# Fitting a helical minibinder to the toxin YhaV

The site on YhaV, a toxin from Electrothrix, poses a mixed chemical problem. Aromatic and aliphatic side chains lie among acidic ones on its helices, and a neighbouring strand offers backbone groups for hydrogen bonding. A binder has to cover the greasy parts without leaving the polar ones buried and unpartnered.

Target sequence: MSVDWNLLWHPLFEERFQGLLERVEELAKRDPDGFYSHRDYKFFESVSNCIEYRIVTGPGNKEFNLSTLGKKHKNWRRAKNGLPSRYRLFFQYSSRNTEIVLVWLNDEVSIRRAGHKKDVYEIFKKMLESNVIPNSYDELVKESNFTERFGS

Starting 90-residue minibinder: QDQDDDDDQSDDQQDEQELESLLEFDDDNESYSYLRHRMWKRLQAKVARLKQRQASGDSGGNEELAEEIIRLLRLYFKLMRKFTRRRRRQ

Structure prediction before any mutation:
């Protein structure tokens, strides 16, 4: 019997994923016969597959271990398998609450032009140090449990 | 804008009605997770079907199938957002 994880979206992930969804919708309207071959759809699909088949299957699995940010940030996880190269999806989880908070999915501009593939971790670490992203699970959940409506 | 895009009574429309019913009054996280996962699988199956039609040179119904995929994308996204918002009692 598998654990039924509650998925939470941090605003950074939500904004990124909503933008991707909007582009995919536009592609499908414009090119109904070929949108599924476009890189934006393939990226959307890869992210969704990563969430639906890898992360929620076991967020504590070894493939998500992240040790390169140092001891202060040892609770962070990241997914890379199933995503296109140089993309990472950063998250935290709580076995006690059966919760996963999806926090940040980097974009192409933030890692390719910042240098080598390891620069995505430097960018993320800087966001933690500057408090753009809270380091604590409880703060991430508070920011993710935004109950205000997204539509006007 | 006055066009009723909702007047179709297809298999997909039955699933959509089921989803909307679940979204209205079900706060069982187990039901949401099952439905979210099923919706994603259904969306992937429709994309696979569209790919197969393209590979065989069959363009019949591709526009309708793409519209169904768009609707499932929106429902999938709405389900994910509703699930997040239902975590806390007001």
């Amino acid at each position: 019997m598998s654990v039924d994880w509650n998925l939470l979206w941090h605003p950074l992930f939500e904004e990124r994923f909503q933008g991707l969804l909007e582009r995919v919708e536009e592609l499908a309207k414009r090119d109904p016969d070929g949108f599924y071959s476009h890189r934006d759809y393939k990226f959307f699909e890869s992210v969704s597959n990563c969430i639906e088949y890898r992360i929620v299957t076991g967020p504590g699995n070894k493939e998500f271990n992240l040790s390169t940010l140092g001891k202060k940030h040892k609770n962070w996880r990241r997914a890379k398998n199933g995503l296109p190269s140089r993309y990472r999806l950063f998250f935290q989880y709580s076995s006690r609450n059966t919760e996963i908070v999806l926090v940040w999915l980097n974009d192409e501009v933030s890692i390719r032009r910042a240098g080598h593939k390891k620069d995505v971790y430097e960018i993320f670490k800087k966001m933690l140090e500057s408090n753009v992203i809270p380091n604590s699970y409880d703060e991430l959940v508070k920011e993710s449990n935004f109950t205000e409506r997204f539509g006007s | 804008q006055d066009q009723d895009d909702d007047d179709d009574q297809s298999d997909d429309q039955q699933d959509e009605q089921e989803l909307e019913s679940l979204l209205e009054f079900d706060d069982d996280n187990e039901s949401y997770s099952y439905l979210r996962h099923r919706m994603w699988k259904r969306l992937q199956a429709k994309v696979a079907r569209l790919k197969q039609r393209q590979a065989s040179g069959d363009s019949g119904g591709n526009e309708e199938l793409a519209e169904e995929i768009i609707r499932l994308l929106r429902l999938y996204f709405k389900l994910m957002r509703k699930f997040t918002r239902r975590r806390r009692r007001q």

The structures and binding effects described here come from computation, and none is an experimental observation. The binder meets the target mainly through its helices 2 and 3. Each mutant is made from the current lead, initially the starting design, and compared with it.

## The rim and the aromatic patch

The first edit is Arg85 to Lys on binder helix 3, where the arginine only grazes target Phe146 and Thr147. Computed binding is essentially unchanged. Lysine keeps the charge and a faint contact with Thr147, so this position probably contributes little. Arg85 stays.

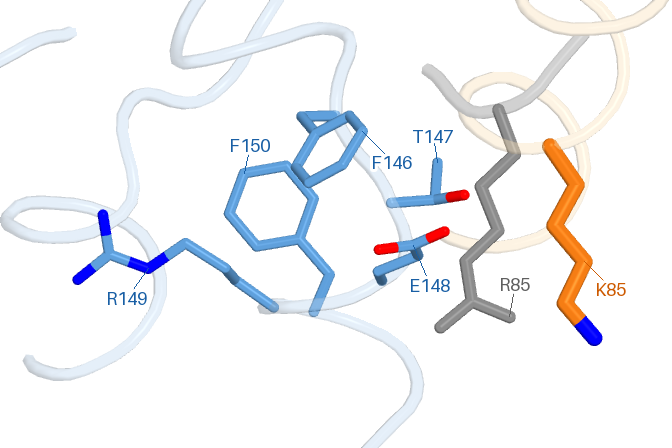
Arg85 to Lys near target Phe146 and Thr147, with the old side chain gray, the new one orange and target residues blue. Here and below, any dashes link polar atoms that lie close in one sampled model; the text goes by what most predictions agree on, which may be fewer bonds.

On helix 2, Val47 to Phe replaces a small side chain resting against target Tyr36 and Tyr41. This mutant is expected to be a much weaker binder. The model cannot place it on the target with confidence, so there are no new contacts to read. A phenyl ring may simply be too large for the space beside the tyrosines.

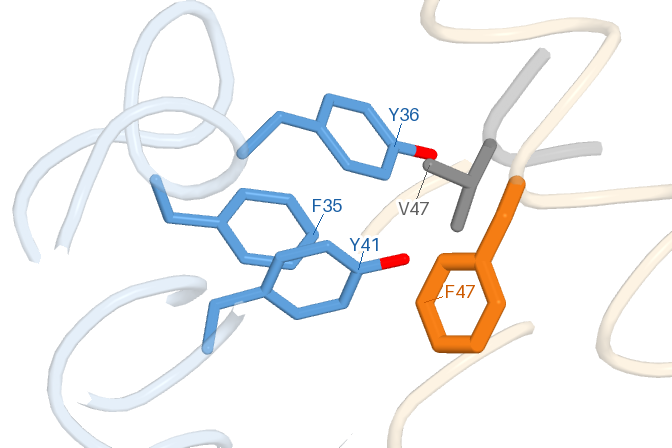
Val47 to Phe, with target Phe35, Tyr36 and Tyr41.

Ile69 to Leu reshapes a helix 3 side chain that leans on target Phe35. Computed binding goes down. Leucine still reaches Phe35, but binder Gln54 loses its hydrogen bond to the backbone of target Asp33, and binder Asn29 leaves target Asn6. Moving the branch point may shift how the binder sits.

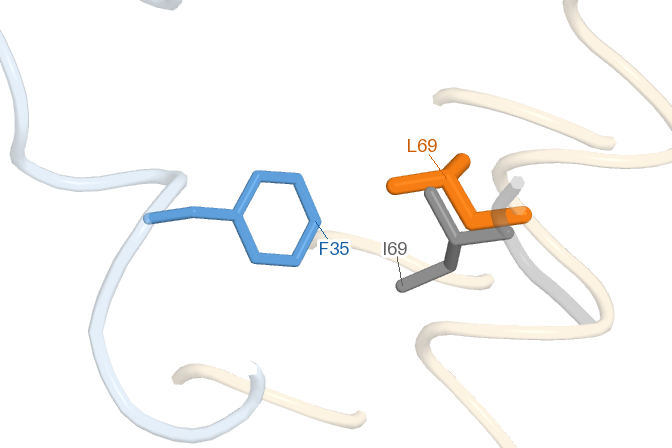
Ile69 to Leu beside target Phe35.

## The strand and the central hydrophobic patch

Thr84 to Gln lengthens a helix 3 residue that hydrogen-bonds to the backbone of target Leu7. The mutant is expected to be a stronger binder and becomes the current lead. Glutamine lies against target Leu8 and Trp9 and hydrogen-bonds to the backbones of Trp9 and Ser144. Its longer reach and an amide that can both donate and accept probably let it link these separate stretches of the target.

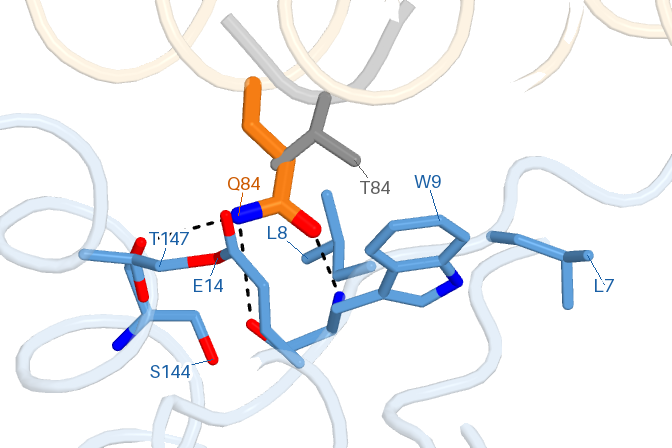
Thr84 to Gln, with target Leu7, Leu8, Trp9 and Ser144.

The next mutant combines Ser33 to Arg with Leu73 to Val. Ser33, on helix 2, hydrogen-bonds to target Asp4, while Leu73, on helix 3, sits against target Leu21, Val24 and Phe44. Computed binding falls sharply. Arginine touches Asp4 and bonds to Asn6, valine no longer reaches Val24, and binder His37 loses its hold on target Glu52. Either a crowded rim or an underfilled patch could be responsible.

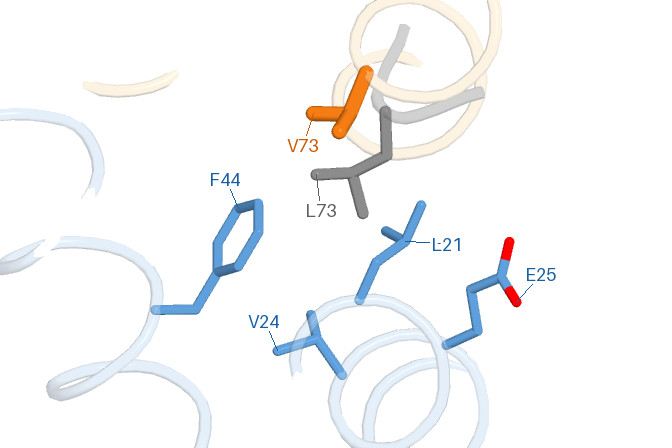
Leu73 to Val, with target Leu21, Val24 and Phe44.

Leu73 to Phe puts a larger side chain against the same target residues, Leu21, Val24 and Phe44. The result is expected to be a weaker binder. The ring keeps those neighbours and adds Tyr41, but binder Tyr76 loses target Phe17 and binder Gln84 loses target Leu8. The extra bulk may push the rest of helix 3 out of position.

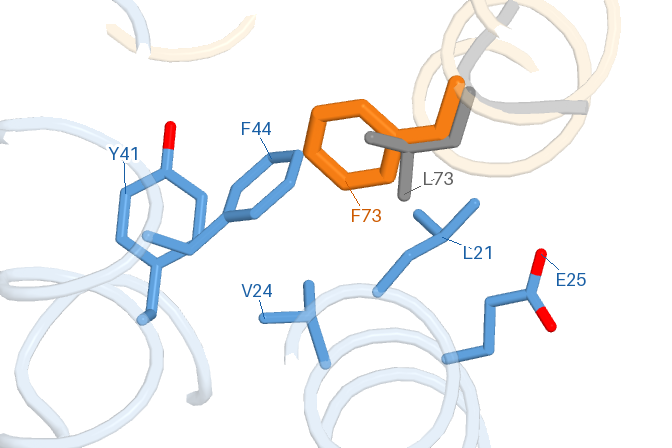
Leu73 to Phe among target Leu21, Val24, Tyr41 and Phe44.

## Charged and polar positions around the helices

Lys51 to Leu comes together with Arg74 to Phe. Lys51, on helix 2, lies along target Tyr36, and Arg74, on helix 3, forms a salt bridge with target Glu25 while sitting near the like-charged Lys29. Computed binding goes down steeply, and no reliable bound arrangement emerges. Removing positive charge opposite an acidic surface is a plausible cause, though the edits cannot be separated.

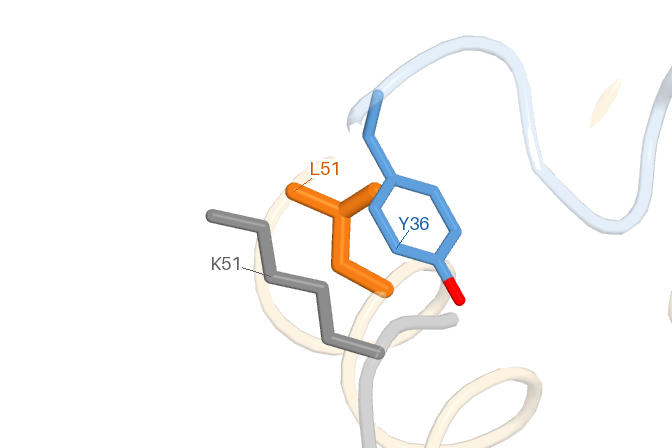
Lys51 to Leu near target Tyr36, with the mutant laid onto the earlier design's pose.

Glu63 to Ala trims a helix 3 residue that only brushes target Pro32. This is expected to give a weaker binder. Alanine settles against the proline, but binder His37 loses its contacts with target Glu52 and Tyr53. A closer fit here may come at the cost of a small tilt elsewhere.

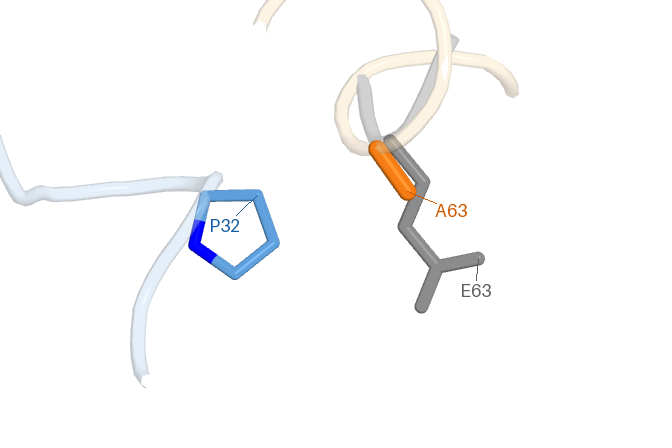
Glu63 to Ala beside target Pro32.

Ser33 to Asp is paired with Ser59 to Asn. Ser33 hydrogen-bonds to target Asp4, and Ser59, in a binder loop, has no lasting target contact. Computed binding drops a long way. The aspartate loses that bond and just skims target Trp5, while the asparagine hardly reaches target Asp33. Repulsion from Asp4 is a reasonable suspect, although the loop edit may contribute.

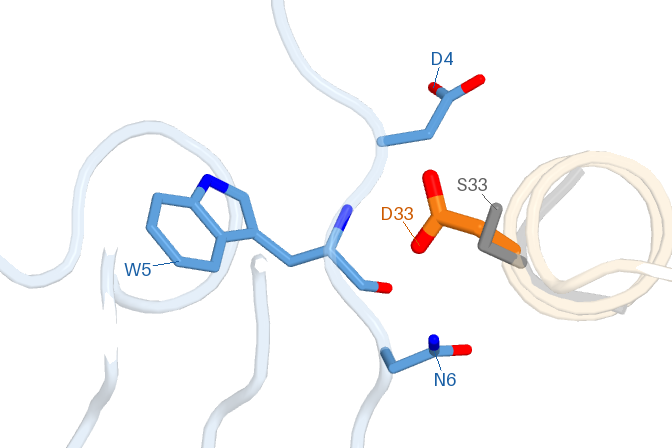
Ser33 to Asp, with target Asp4, Trp5 and Asn6.

Arg36 to Lys alters a helix 2 residue that lies against target Leu7 and Glu52 and forms a salt bridge with the latter. The mutant is expected to be a far weaker binder. Lysine keeps the bridge but loses the close packing, and binder Arg74 loses its own bridge to target Glu25. Charge alone seems insufficient, and the broad, flat guanidinium group probably helps seat the binder.

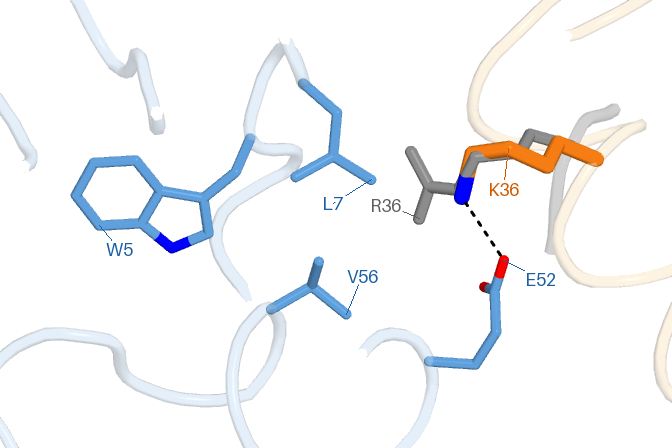
Arg36 to Lys, with target Leu7 and Glu52.

## Side chains facing the target's helices

Phe77 to Trp enlarges a helix 3 ring that touches target Trp9, Glu14, Gln18 and Leu21. Computed binding holds about level. The indole gives up Trp9 and picks up Phe17, which looks like an even trade. The current lead keeps Phe77.

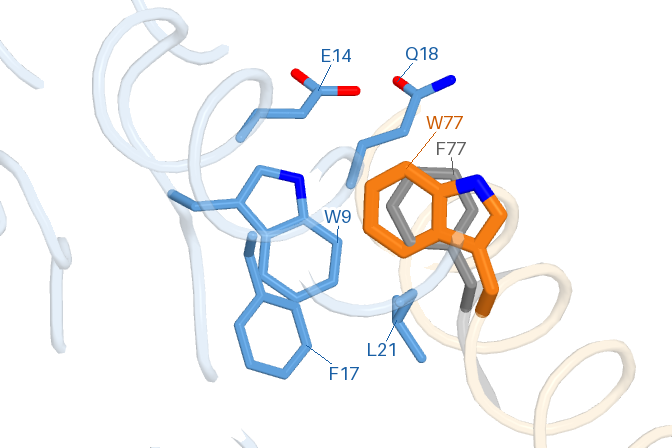
Phe77 to Trp among target Trp9, Glu14, Phe17, Gln18 and Leu21.

Val47 to Thr swaps a methyl for a hydroxyl where the current lead touches target Tyr41. Computed binding goes down. Threonine keeps that contact and adds a hydrogen bond to Tyr41, but binder His37 comes away from target Glu52 and Tyr53. The new bond may not repay the cost of taking a hydroxyl out of water. With the Phe mutant, this suggests that the position suits something both small and nonpolar.

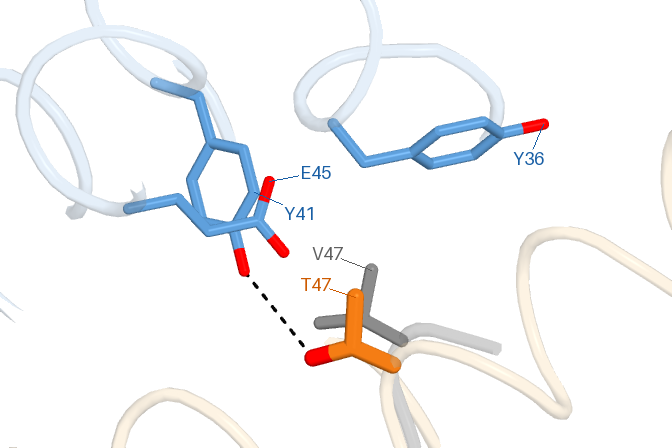
Val47 to Thr, with target Tyr36, Tyr41 and Glu45.

Gln54 to Leu changes a helix 2 residue resting on target Asp33 and Tyr36. A much weaker binder is expected. Leucine keeps both neighbours, while binder Ile70 loses target Glu25 and binder Tyr76 loses target Phe17. These modest changes do not explain so large a drop.

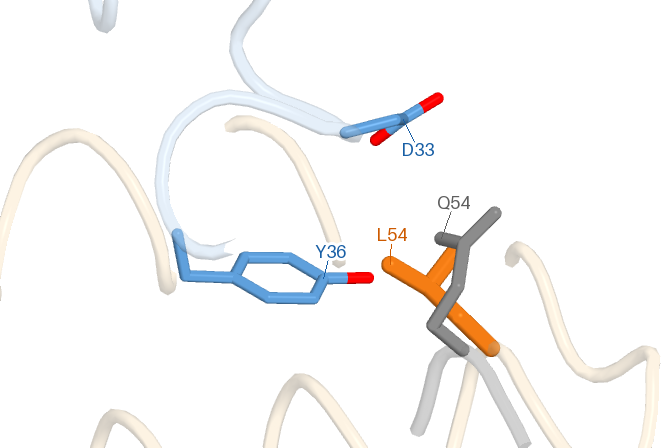
Gln54 to Leu beside target Asp33 and Tyr36.

Arg74 to Pro and Gln84 to Glu are made together. Arg74 pairs with target Glu25, and Gln84 touches target Leu8 and Trp9 and bonds to the backbones of Trp9 and Ser144. Computed binding declines. The salt bridge and those backbone bonds disappear, leaving only glancing contacts at either position. Proline tends to distort a helix, and glutamate cannot donate a hydrogen bond to a backbone carbonyl, so both edits could contribute.

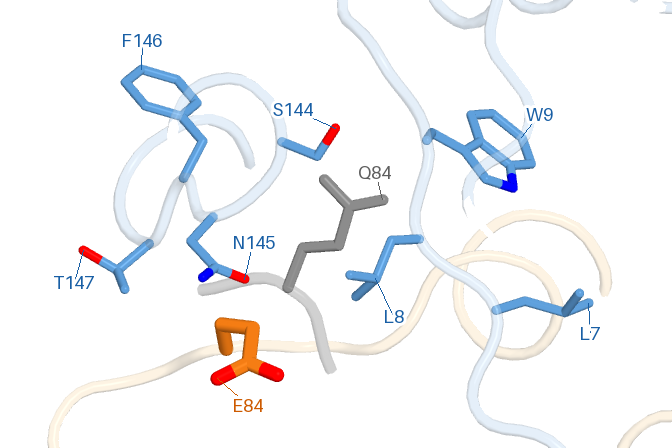
Gln84 to Glu, with target Leu8, Trp9, Ser144 and Thr147.

Leu73 to His accompanies Arg81 to Gln, both on helix 3. The leucine contacts target Leu21, Val24 and Phe44, and the arginine forms a salt bridge with target Glu14. This mutant is expected to be a far weaker binder. Histidine trades Val24 for Tyr41, and glutamine scarcely meets Glu14. A polar ring in a greasy patch and a missing ion pair are both likely costs, in unknown proportions.

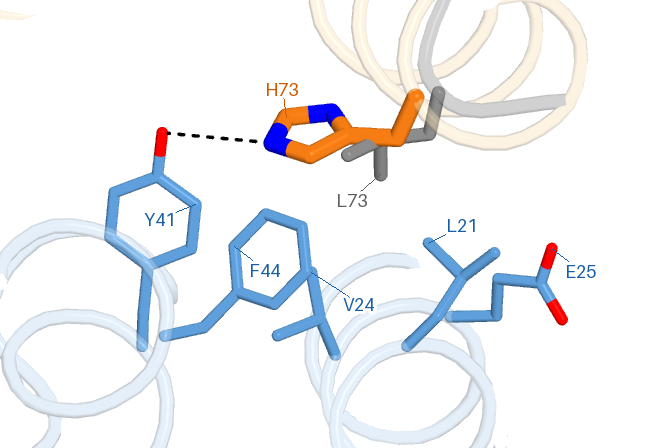
Leu73 to His among target Leu21, Val24, Tyr41 and Phe44.

## The end of helix 3 and the edges of the site

Glu67 to Leu is combined with Arg88 to Tyr. Glu67 makes no persistent target contact, whereas Arg88 lies on target Asn145, bonds to its backbone and pairs with Glu148, close to the like-charged Arg149. Computed binding stays about the same. Leu67 also remains clear of the target, and tyrosine covers Val141, Ser144 and Asn145 while bonding to the Val141 backbone. New packing may offset the lost salt bridge. Neither edit is kept.

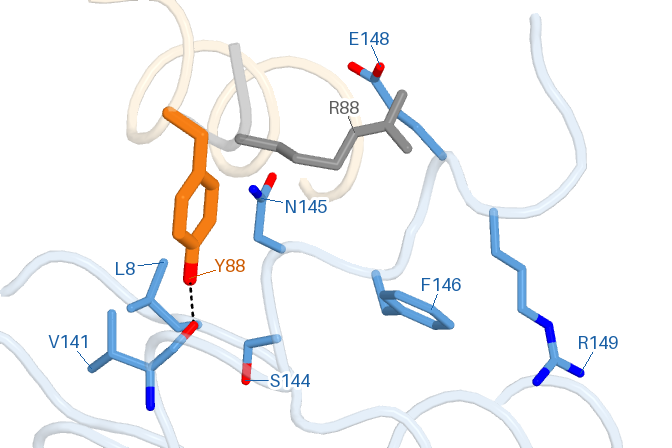
Arg88 to Tyr, with target Val141, Ser144, Asn145, Glu148 and Arg149.

Gln54 to Val comes with Phe83 to Tyr. Gln54 rests on target Asp33 and Tyr36, and Phe83, on helix 3, touches target Asn6. Computed binding goes up, and this mutant becomes the current lead with both edits. Valine retains only Asp33, while tyrosine keeps Asn6, adds Leu8 and Glu99, and hydrogen-bonds to Glu99. The hydroxyl meeting a carboxylate is an appealing explanation, but neither edit is tested alone. Since Leu at 54 fares so poorly, shape may matter more than polarity there.

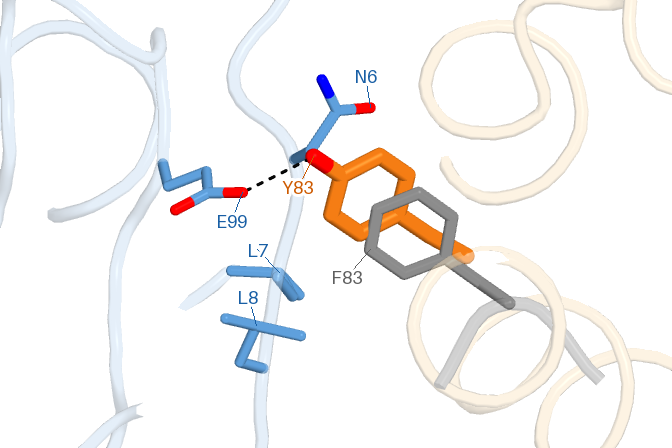
Phe83 to Tyr, with target Asn6, Leu8 and Glu99.

Glu67 to Pro and Arg88 to Pro both fall in helix 3. Glu67 has no stable target partner, and Arg88 now touches target Asn145 and bonds to the Ser144 backbone. The mutant is expected to be a weaker binder. Neither proline engages the target, and binder Arg87 loses target Leu8 and its salt bridge to Glu99. Proline lacks the backbone NH that a helix uses, so either edit may disturb the helix.

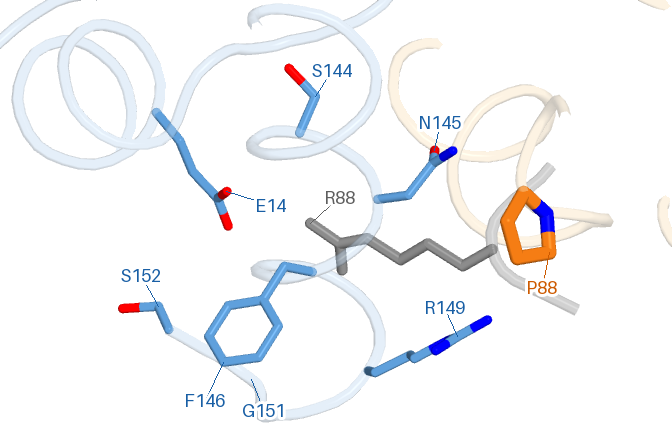
Arg88 to Pro near target Ser144 and Asn145.

## The whole interface

The best design overall carries Gln54 to Val, Phe83 to Tyr and Thr84 to Gln. It is expected to be a much stronger binder than the starting design, and its interface is modelled with confidence.

Final sequence: QDQDDDDDQSDDQQDEQELESLLEFDDDNESYSYLRHRMWKRLQAKVARLKQRVASGDSGGNEELAEEIIRLLRLYFKLMRKYQRRRRRQ

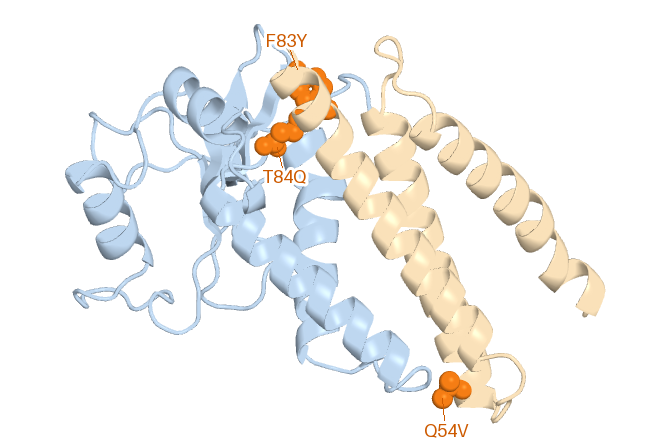
The final complex, with the target pale blue, the binder pale orange and side chains that differ from the start as orange spheres.

Along the target's strand, the predictions favor polar side chains long enough to both pack and hydrogen-bond. Binder Gln84, which links the backbones of target Trp9 and Ser144, is the best-supported gain. Binder Tyr83 reaches target Glu99, although its benefit cannot be separated from that of Val54.

Against the target's hydrophobic residues, the predictions favor a close match in shape: binder Val47 at Tyr36 and Tyr41, Ile69 at Phe35, and Leu73 at Leu21 and Phe44. Binder position 77 accepts Phe or Trp. Binder Trp40 spans the target from Phe44 to Tyr53, but it is never edited, so its importance is inferred from contacts alone.

Opposite the target's acids, the predictions favor binder Arg36 at Glu52, with His37 alongside. Less certainly, because their edits come in pairs, they favor binder Arg74 at Glu25, Arg81 at Glu14 and Ser33 at Asp4. Binder positions 85 and 88 appear more forgiving.

The changes to avoid, on these predictions, are extra bulk at binder positions 47 and 73, a hydroxyl at 47, Lys at 36, Leu at 54 or 69, Ala at 63, and probably proline in helix 3 or an acid facing target Asp4. Several mutants gain a local contact and still lose computed binding, so an edit has to be judged by its effect on the whole interface.